The target was a GIY-YIG domain-containing protein from Gammaproteobacteria.

Target sequence: MTEPVIWQLYMVQTAAGALYTGITLDVIRRFRQHQQGTGAKALRGKGPLSLQYSSVVGSRAAASRLEYQVKQLTRGKKLQIIASQPASLADWLTQNG

Starting minibinder sequence: SPMTPREKAFALAFLQAVERIEEGGGTPLVARATIRSIKDYAEKEGLSKVFDEIAEKYKHVIQ

A model of the two together, with the target as the first chain:
């Protein structure tokens, strides 16, 4: 365990318009898994999928806290994240969350 | 002088993102947002020199 890792947070929209939030070490690889039906069960059969937001966070603990915060937001607030594409989600949540 | 362990970890994470962009994963909009997020992280963590060096080397991928 000598290689540090940097966690990322992302948001996916389903064909029906539902929003899914997750954390991962590699957003593009994880999104491809979701598109191919080998990812999260909640997204299976919900395609076409669209990757709407991605942000580098840092530690797993920080990413998990941000994931929890985003999941608690209203749909309107989640759409505001997507519309504004904040470089720092933590900063955005402090100001708008 | 040689990179610190923190600098190496950041460089590896950034290069992983570059590789995934080259493979055509994600849309151009989200790819740009990912690079901006990596830049913001580097600025906050004192890693801007490492960021600038890699970004210049791979600008054909990330611009």
């Amino acid at each position: 365990m000598t290689e540090p890792v940097i966690w990322q947070l992302y948001m996916v929209q389903t064909a029906a318009g539902a929003l899914y939030t997750g954390i991962t070490l590699d957003v593009i690889r994880r999104f491809r898994q979701h598109q191919q039906g080998t990812g999260a069960k909640a997204l299976r059969g919900k395609g076409p999928l669209s990757l709407q937001y991605s942000s580098v966070v840092g530690s797993r603990a920080a990413a998990s806290r941000l994931e929890y915060q985003v999941k608690q937001l209203t749909r309107g607030k989640k759409l505001q994240i997507i519309a504004s594409q904040p470089a720092s989600l933590a900063d955005w949540l402090t100001q708008n969350g | 002088s040689p990179m610190t362990p923190r600098e190496k970890a950041f460089a590896l994470a950034f290069l992983q993102a570059v590789e995934r962009i080259e493979e055509g994963g994600g849309t151009p909009l989200v790819a740009r947002a990912t690079i901006r997020s990596i830049k913001d992280y580097a600025e906050k963590e004192g890693l801007s020199k490492v960021f600038d060096e890699i970004a210049e080397k791979y600008k054909h991928v990330i611009q």

All structures and outcomes described here were computed, and none was measured.

Following A13E, the binder was predicted to bind the target far more weakly. A13, in the binder's first helix, had made no steady contact with the target, and the mutant could not be placed on it reliably. No lost alanine contact explained this, but a longer, charged side chain may have been hard to accommodate near the target's nonpolar I6 and L25. The starting design remained the parent sequence.

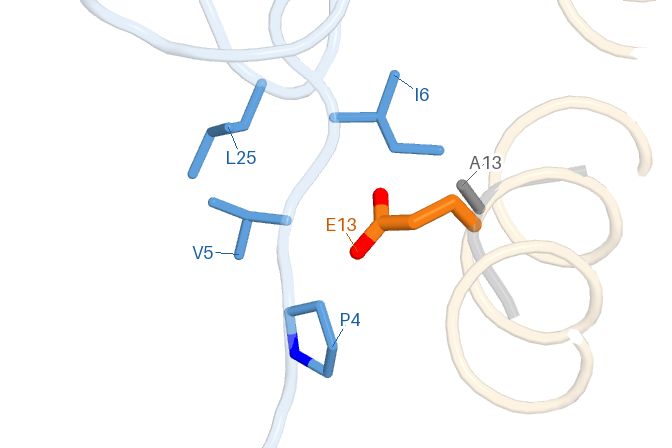
A13E laid onto the earlier design's pose, with the old side chain in gray, the new one in orange, and target residues P4, V5, I6 and L25 in blue. Only one of the repeated predictions is pictured each time, with dashes for its possible hydrogen bonds; the description keeps to bonds found in a majority of the models.

With Q16E, predicted binding weakened sharply. Q16, in the binder's first helix, had rested against target D26, whereas the mutant had no dependable binding mode. Glutamate is about the size of glutamine but carries a negative charge, so repulsion from the aspartate was a plausible cause. The glutamine was kept.

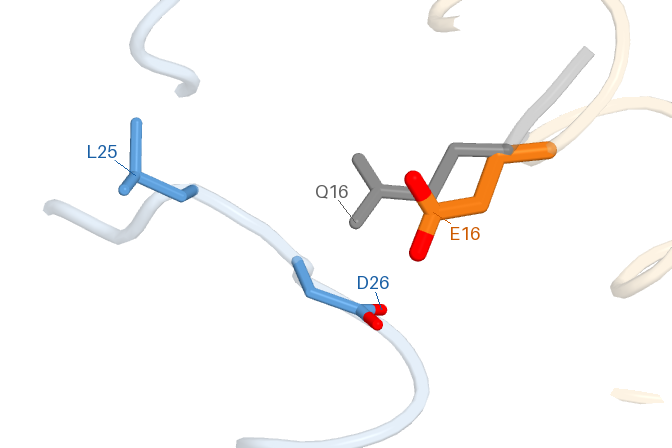
Q16E beside target residues L25 and D26.

A9L amounted to a large downgrade in modelled binding. The binder's A9, also in the first helix, had lain against target P4, and with leucine there the complex became uncertain. The alanine methyl group probably suited a close approach that left too little room for a branched side chain. The replacement was discarded.

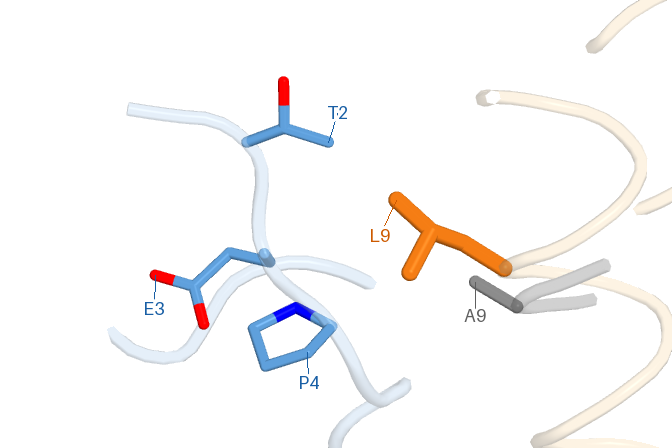
A9L with target residues T2, E3 and P4.

Relative to the parent sequence, Y41E gave a much poorer predicted binder. Y41, in the binder's second helix, had covered target I6, V56, V57 and G58. No convincing complex emerged for the mutant, possibly because this largely nonpolar patch offered a carboxylate little compensation for the water it would shed. Tyrosine stayed in place.

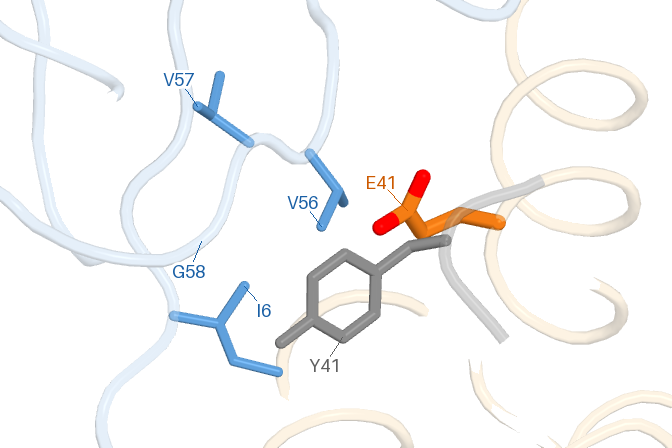
Y41E with target residues I6, V56, V57 and G58.

For predicted binding to the target, K44I was very harmful. From the binder's second helix, K44 had formed a hydrogen bond with target S88 and a salt bridge with target D91. Isoleucine can supply neither, and the mutant's position on the target was unresolved. The lysine may also have offset repulsion between binder D40 and the nearby target D91, and it was retained.

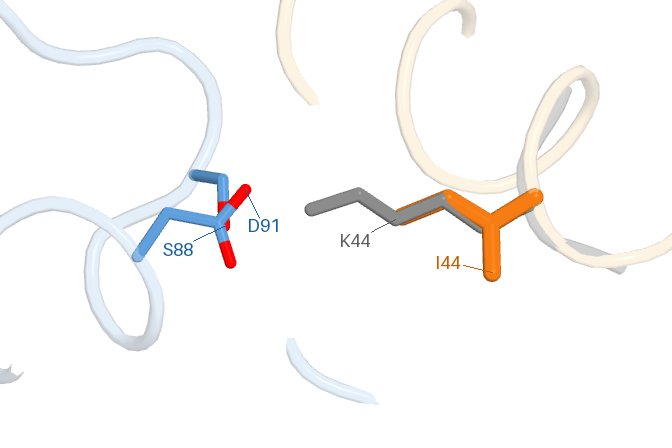
K44I laid onto the earlier design's pose, with target residues S88 and D91.

Following Y41W, the binder was expected to bind much more weakly. Tyrosine had fitted against target I6 and the V56 to G58 stretch, but the tryptophan mutant adopted no trustworthy arrangement. Aromatic character was evidently insufficient, and the larger double ring may have exceeded the available space. The parent sequence was unchanged.

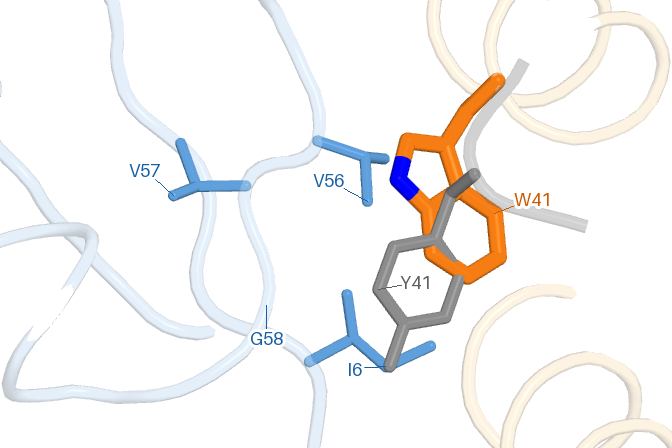
Y41W beside target residues I6, V56, V57 and G58.

With S37F, computed binding fell steeply. S37, in the binder's second helix, had nestled against target S55 and V56 and hydrogen-bonded to the backbone of target V56 and A87. The mutant could not be modelled in a definite orientation. Phenylalanine removed the hydroxyl and added a bulky ring where the helix ran close to the target backbone, and either change could have been responsible. Serine was kept.

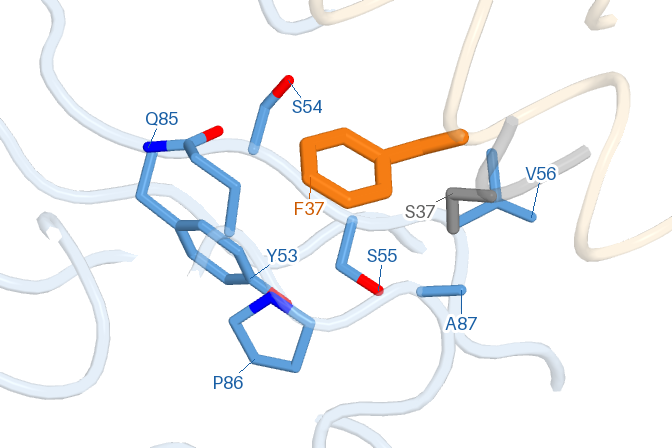
S37F among target residues Y53 to V56 and Q85 to A87.

G25Y represented a large upgrade in predicted binding. G25, in the loop between the binder's first and second helices, had only grazed target I28 and R32. The tyrosine lay against I28, F31 and R32 on a target helix and hydrogen-bonded to R32, probably using a surface that glycine had left open. Elsewhere, binder E19 gained contact with target I28, and binder R20 reached target L51 and hydrogen-bonded to target S54, while binder V30 lost contact with L51. This mutant became the parent sequence.

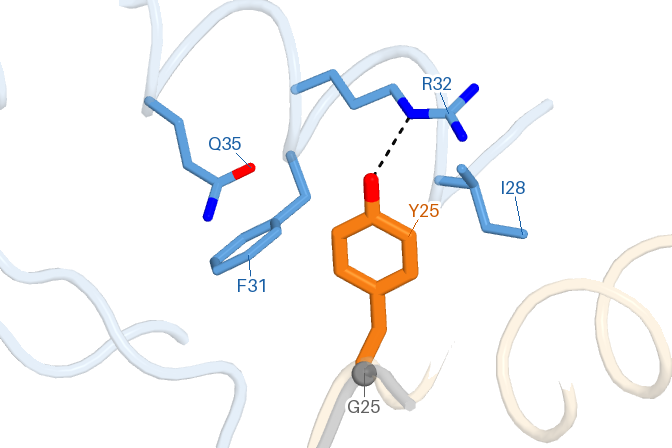
G25Y with the old binder laid onto the new pose, showing target residues I28, F31, R32 and Q35.

Compared with this new parent, L29A produced a roughly equivalent predicted binder. L29, in the binder's second helix, had leaned on target Q85, which alanine scarcely reached. That contact between a nonpolar side chain and a polar loop residue apparently contributed little. The replacement was not carried forward.

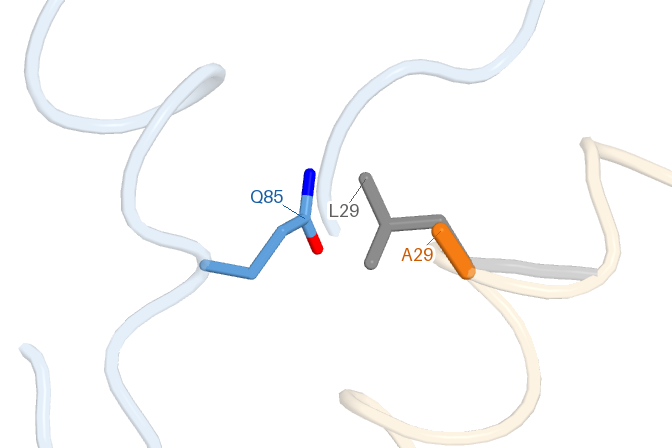
L29A next to target residue Q85.

For modelled binding, I38T was harmful. Isoleucine and threonine, in the binder's second helix, both made only marginal contact with target V56, so the contacts did not explain the decline. Threonine is smaller, more polar and less favorable in helices, and it may have disturbed the binder's own packing. Isoleucine was retained.

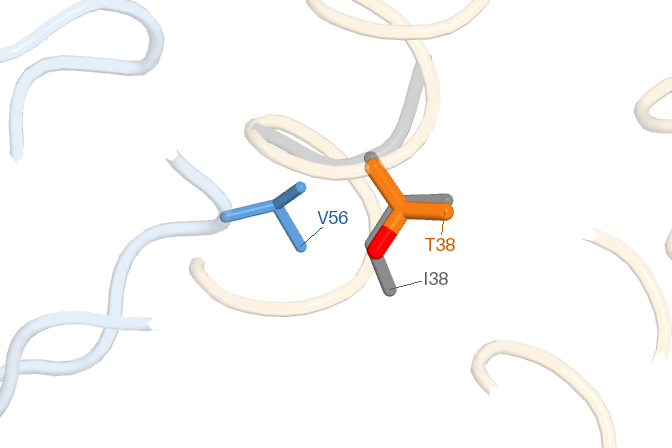
I38T next to target residue V56.

Following V30Y, the binder was predicted to bind about as strongly as before. V30, in its second helix, had touched target Q52, while tyrosine reached target I28, L51 and S54. Binder A13 took over from A9 against target I6, and binder R20 gained a salt bridge with target D26 but left L51. Binder E19 also lost target I28, and binder D40 approached the like-charged target D91. These gains and losses may have cancelled out, and valine was kept.

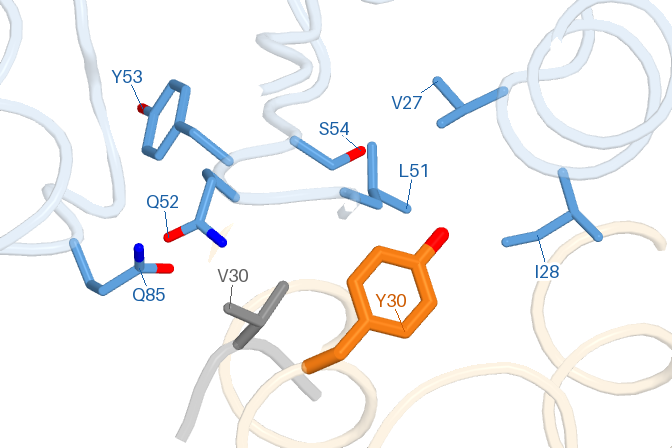
V30Y with target residues V27, I28, L51 to S54, and Q85.

With R20L, predicted binding improved. R20, in the binder's first helix, had contacted target V27, I28 and L51 and hydrogen-bonded to target S54, whereas leucine settled against I28 alone. Binder Q16 gained a hydrogen bond to the backbone of target L25, and binder V30 met target L51 and Y53, although the salt bridge between binder E23 and target R32 was lost. Leucine probably suited these mostly nonpolar surroundings better than a flexible, charged arginine, though the neighboring adjustments may also have helped. The parent sequence now carried R20L+G25Y.

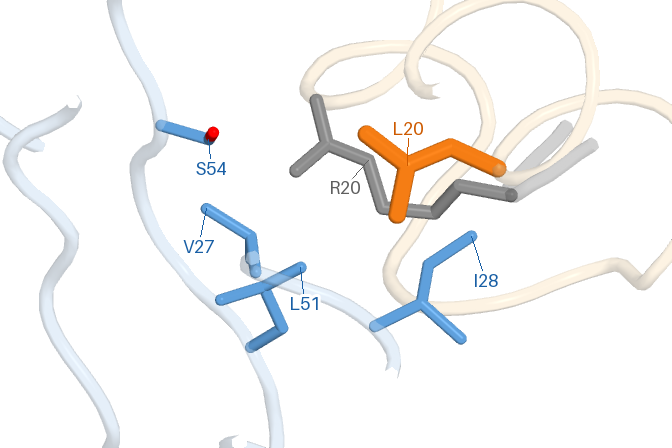
R20L with target residues V27, I28, L51 and S54.

R6K proved a neutral replacement for computed binding. At this position early in the binder's first helix, arginine and lysine each only brushed target P4. The charge was conserved and the site was peripheral, which was consistent with the lack of a clear effect. The parent sequence kept its arginine.

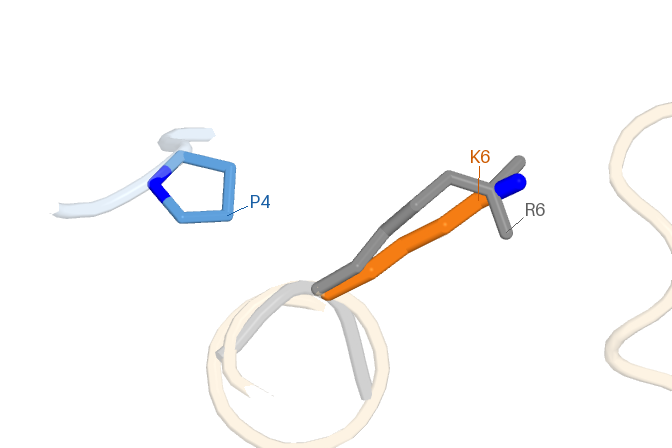
R6K near target residue P4.

Relative to the parent sequence, Q16Y yielded a far poorer predicted binder. The binder's Q16 had hydrogen-bonded to target Q8 and the backbone of target L25 while resting on target D26. Tyrosine preserved only the D26 contact and was rejected. Together with Q16E, this suggested that the site favored a compact, neutral amide able to donate and accept hydrogen bonds.

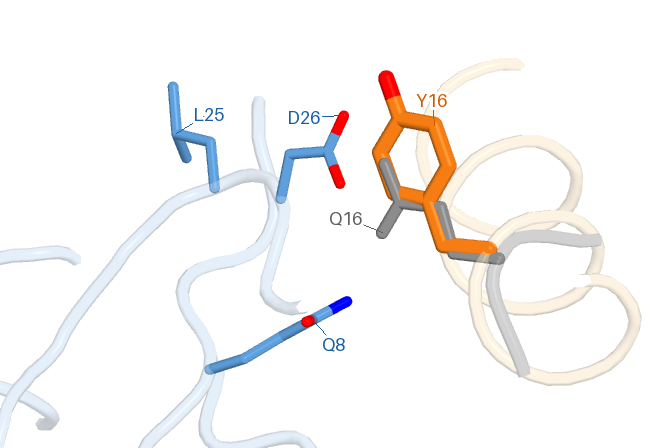
Q16Y with target residues Q8, L25 and D26.

For predicted binding, Y41V was essentially inconsequential. Valine maintained contact with target V56 but gave up target I6, V57 and G58. Binder R6 gained a hydrogen bond to the backbone of target V5, while those from binder S37 to the target A87 backbone and from binder K44 to target S88 disappeared. A modest nonpolar side chain thus seemed adequate where a charged or oversized one had not been, although Y41E and Y41W were made in an earlier, possibly less tolerant parent. Tyrosine was retained.

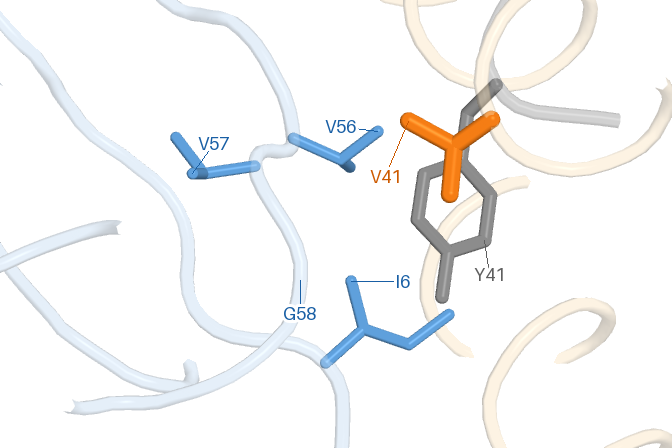
Y41V with target residues I6, V56, V57 and G58.

Following A33G, the binder was predicted to bind more strongly. A33, in its second helix, had sat against target Q85, which glycine hardly touched. Binder L20 gained contact with target L51, binder S37 hydrogen-bonded to target S55, and binder D40 met target A87. In exchange, binder V30 left target L51 and Y53, and binder T34 lost its hydrogen bond to the target S54 backbone. Glycine usually destabilizes helices, but removing the methyl group may have let this one seat more favorably. The replacement was kept.

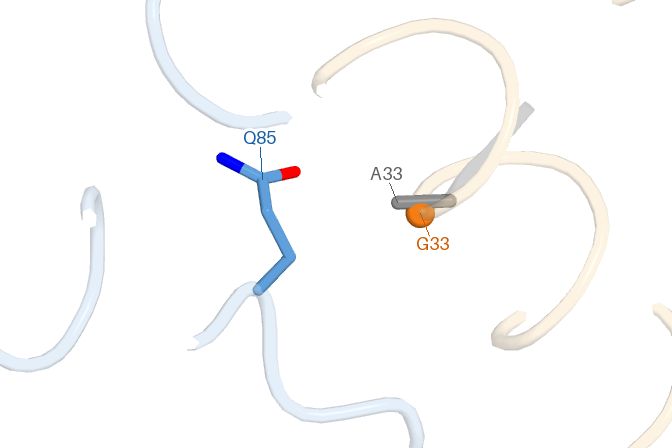
A33G next to target residue Q85.

The best design overall carried R20L+G25Y+A33G. Its interface was modelled with confidence, and it was predicted to bind far better than the starting design.

Final sequence: SPMTPREKAFALAFLQAVELIEEGYGTPLVARGTIRSIKDYAEKEGLSKVFDEIAEKYKHVIQ

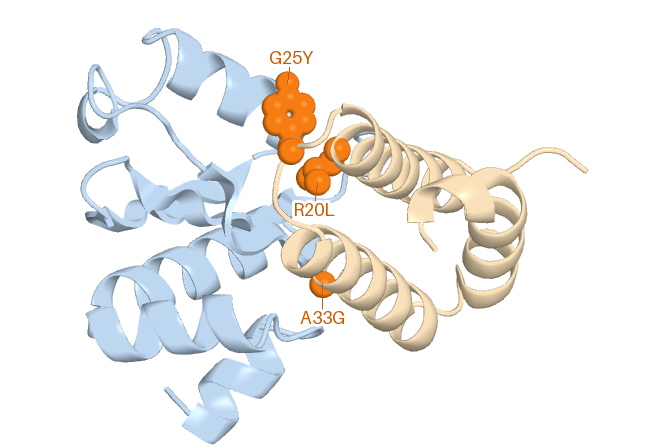
The whole final complex, with the target in pale blue, the binder in pale orange, and the side chains that differ from the start as orange spheres.

Taken together, the predictions favored a binder that covered the target helix bearing I28, F31 and R32 while holding on to the S55 to V57 strand and the A87 to D91 region. The largest gain came from tyrosine at binder position 25, which combined ring packing with a hydrogen bond, and nonpolar leucine at position 20 was preferred to arginine beside target I28 and L51. The favored polar anchors on the binder were a neutral amide at 16 facing target Q8 and D26, a small hydroxyl side chain at 37 against the target backbone, and a positive charge at 44 opposite target D91.

The predictions also favored small binder residues at 9, 13 and 33, isoleucine over threonine at 38, and tyrosine or valine at 41 over target V56, while positions 6, 29 and 30 tolerated the replacements tried. They argued against glutamate at 13, 16 or 41, against added bulk at 9, 16, 37 or 41, and against exchanging the lysine at 44 for a nonpolar side chain.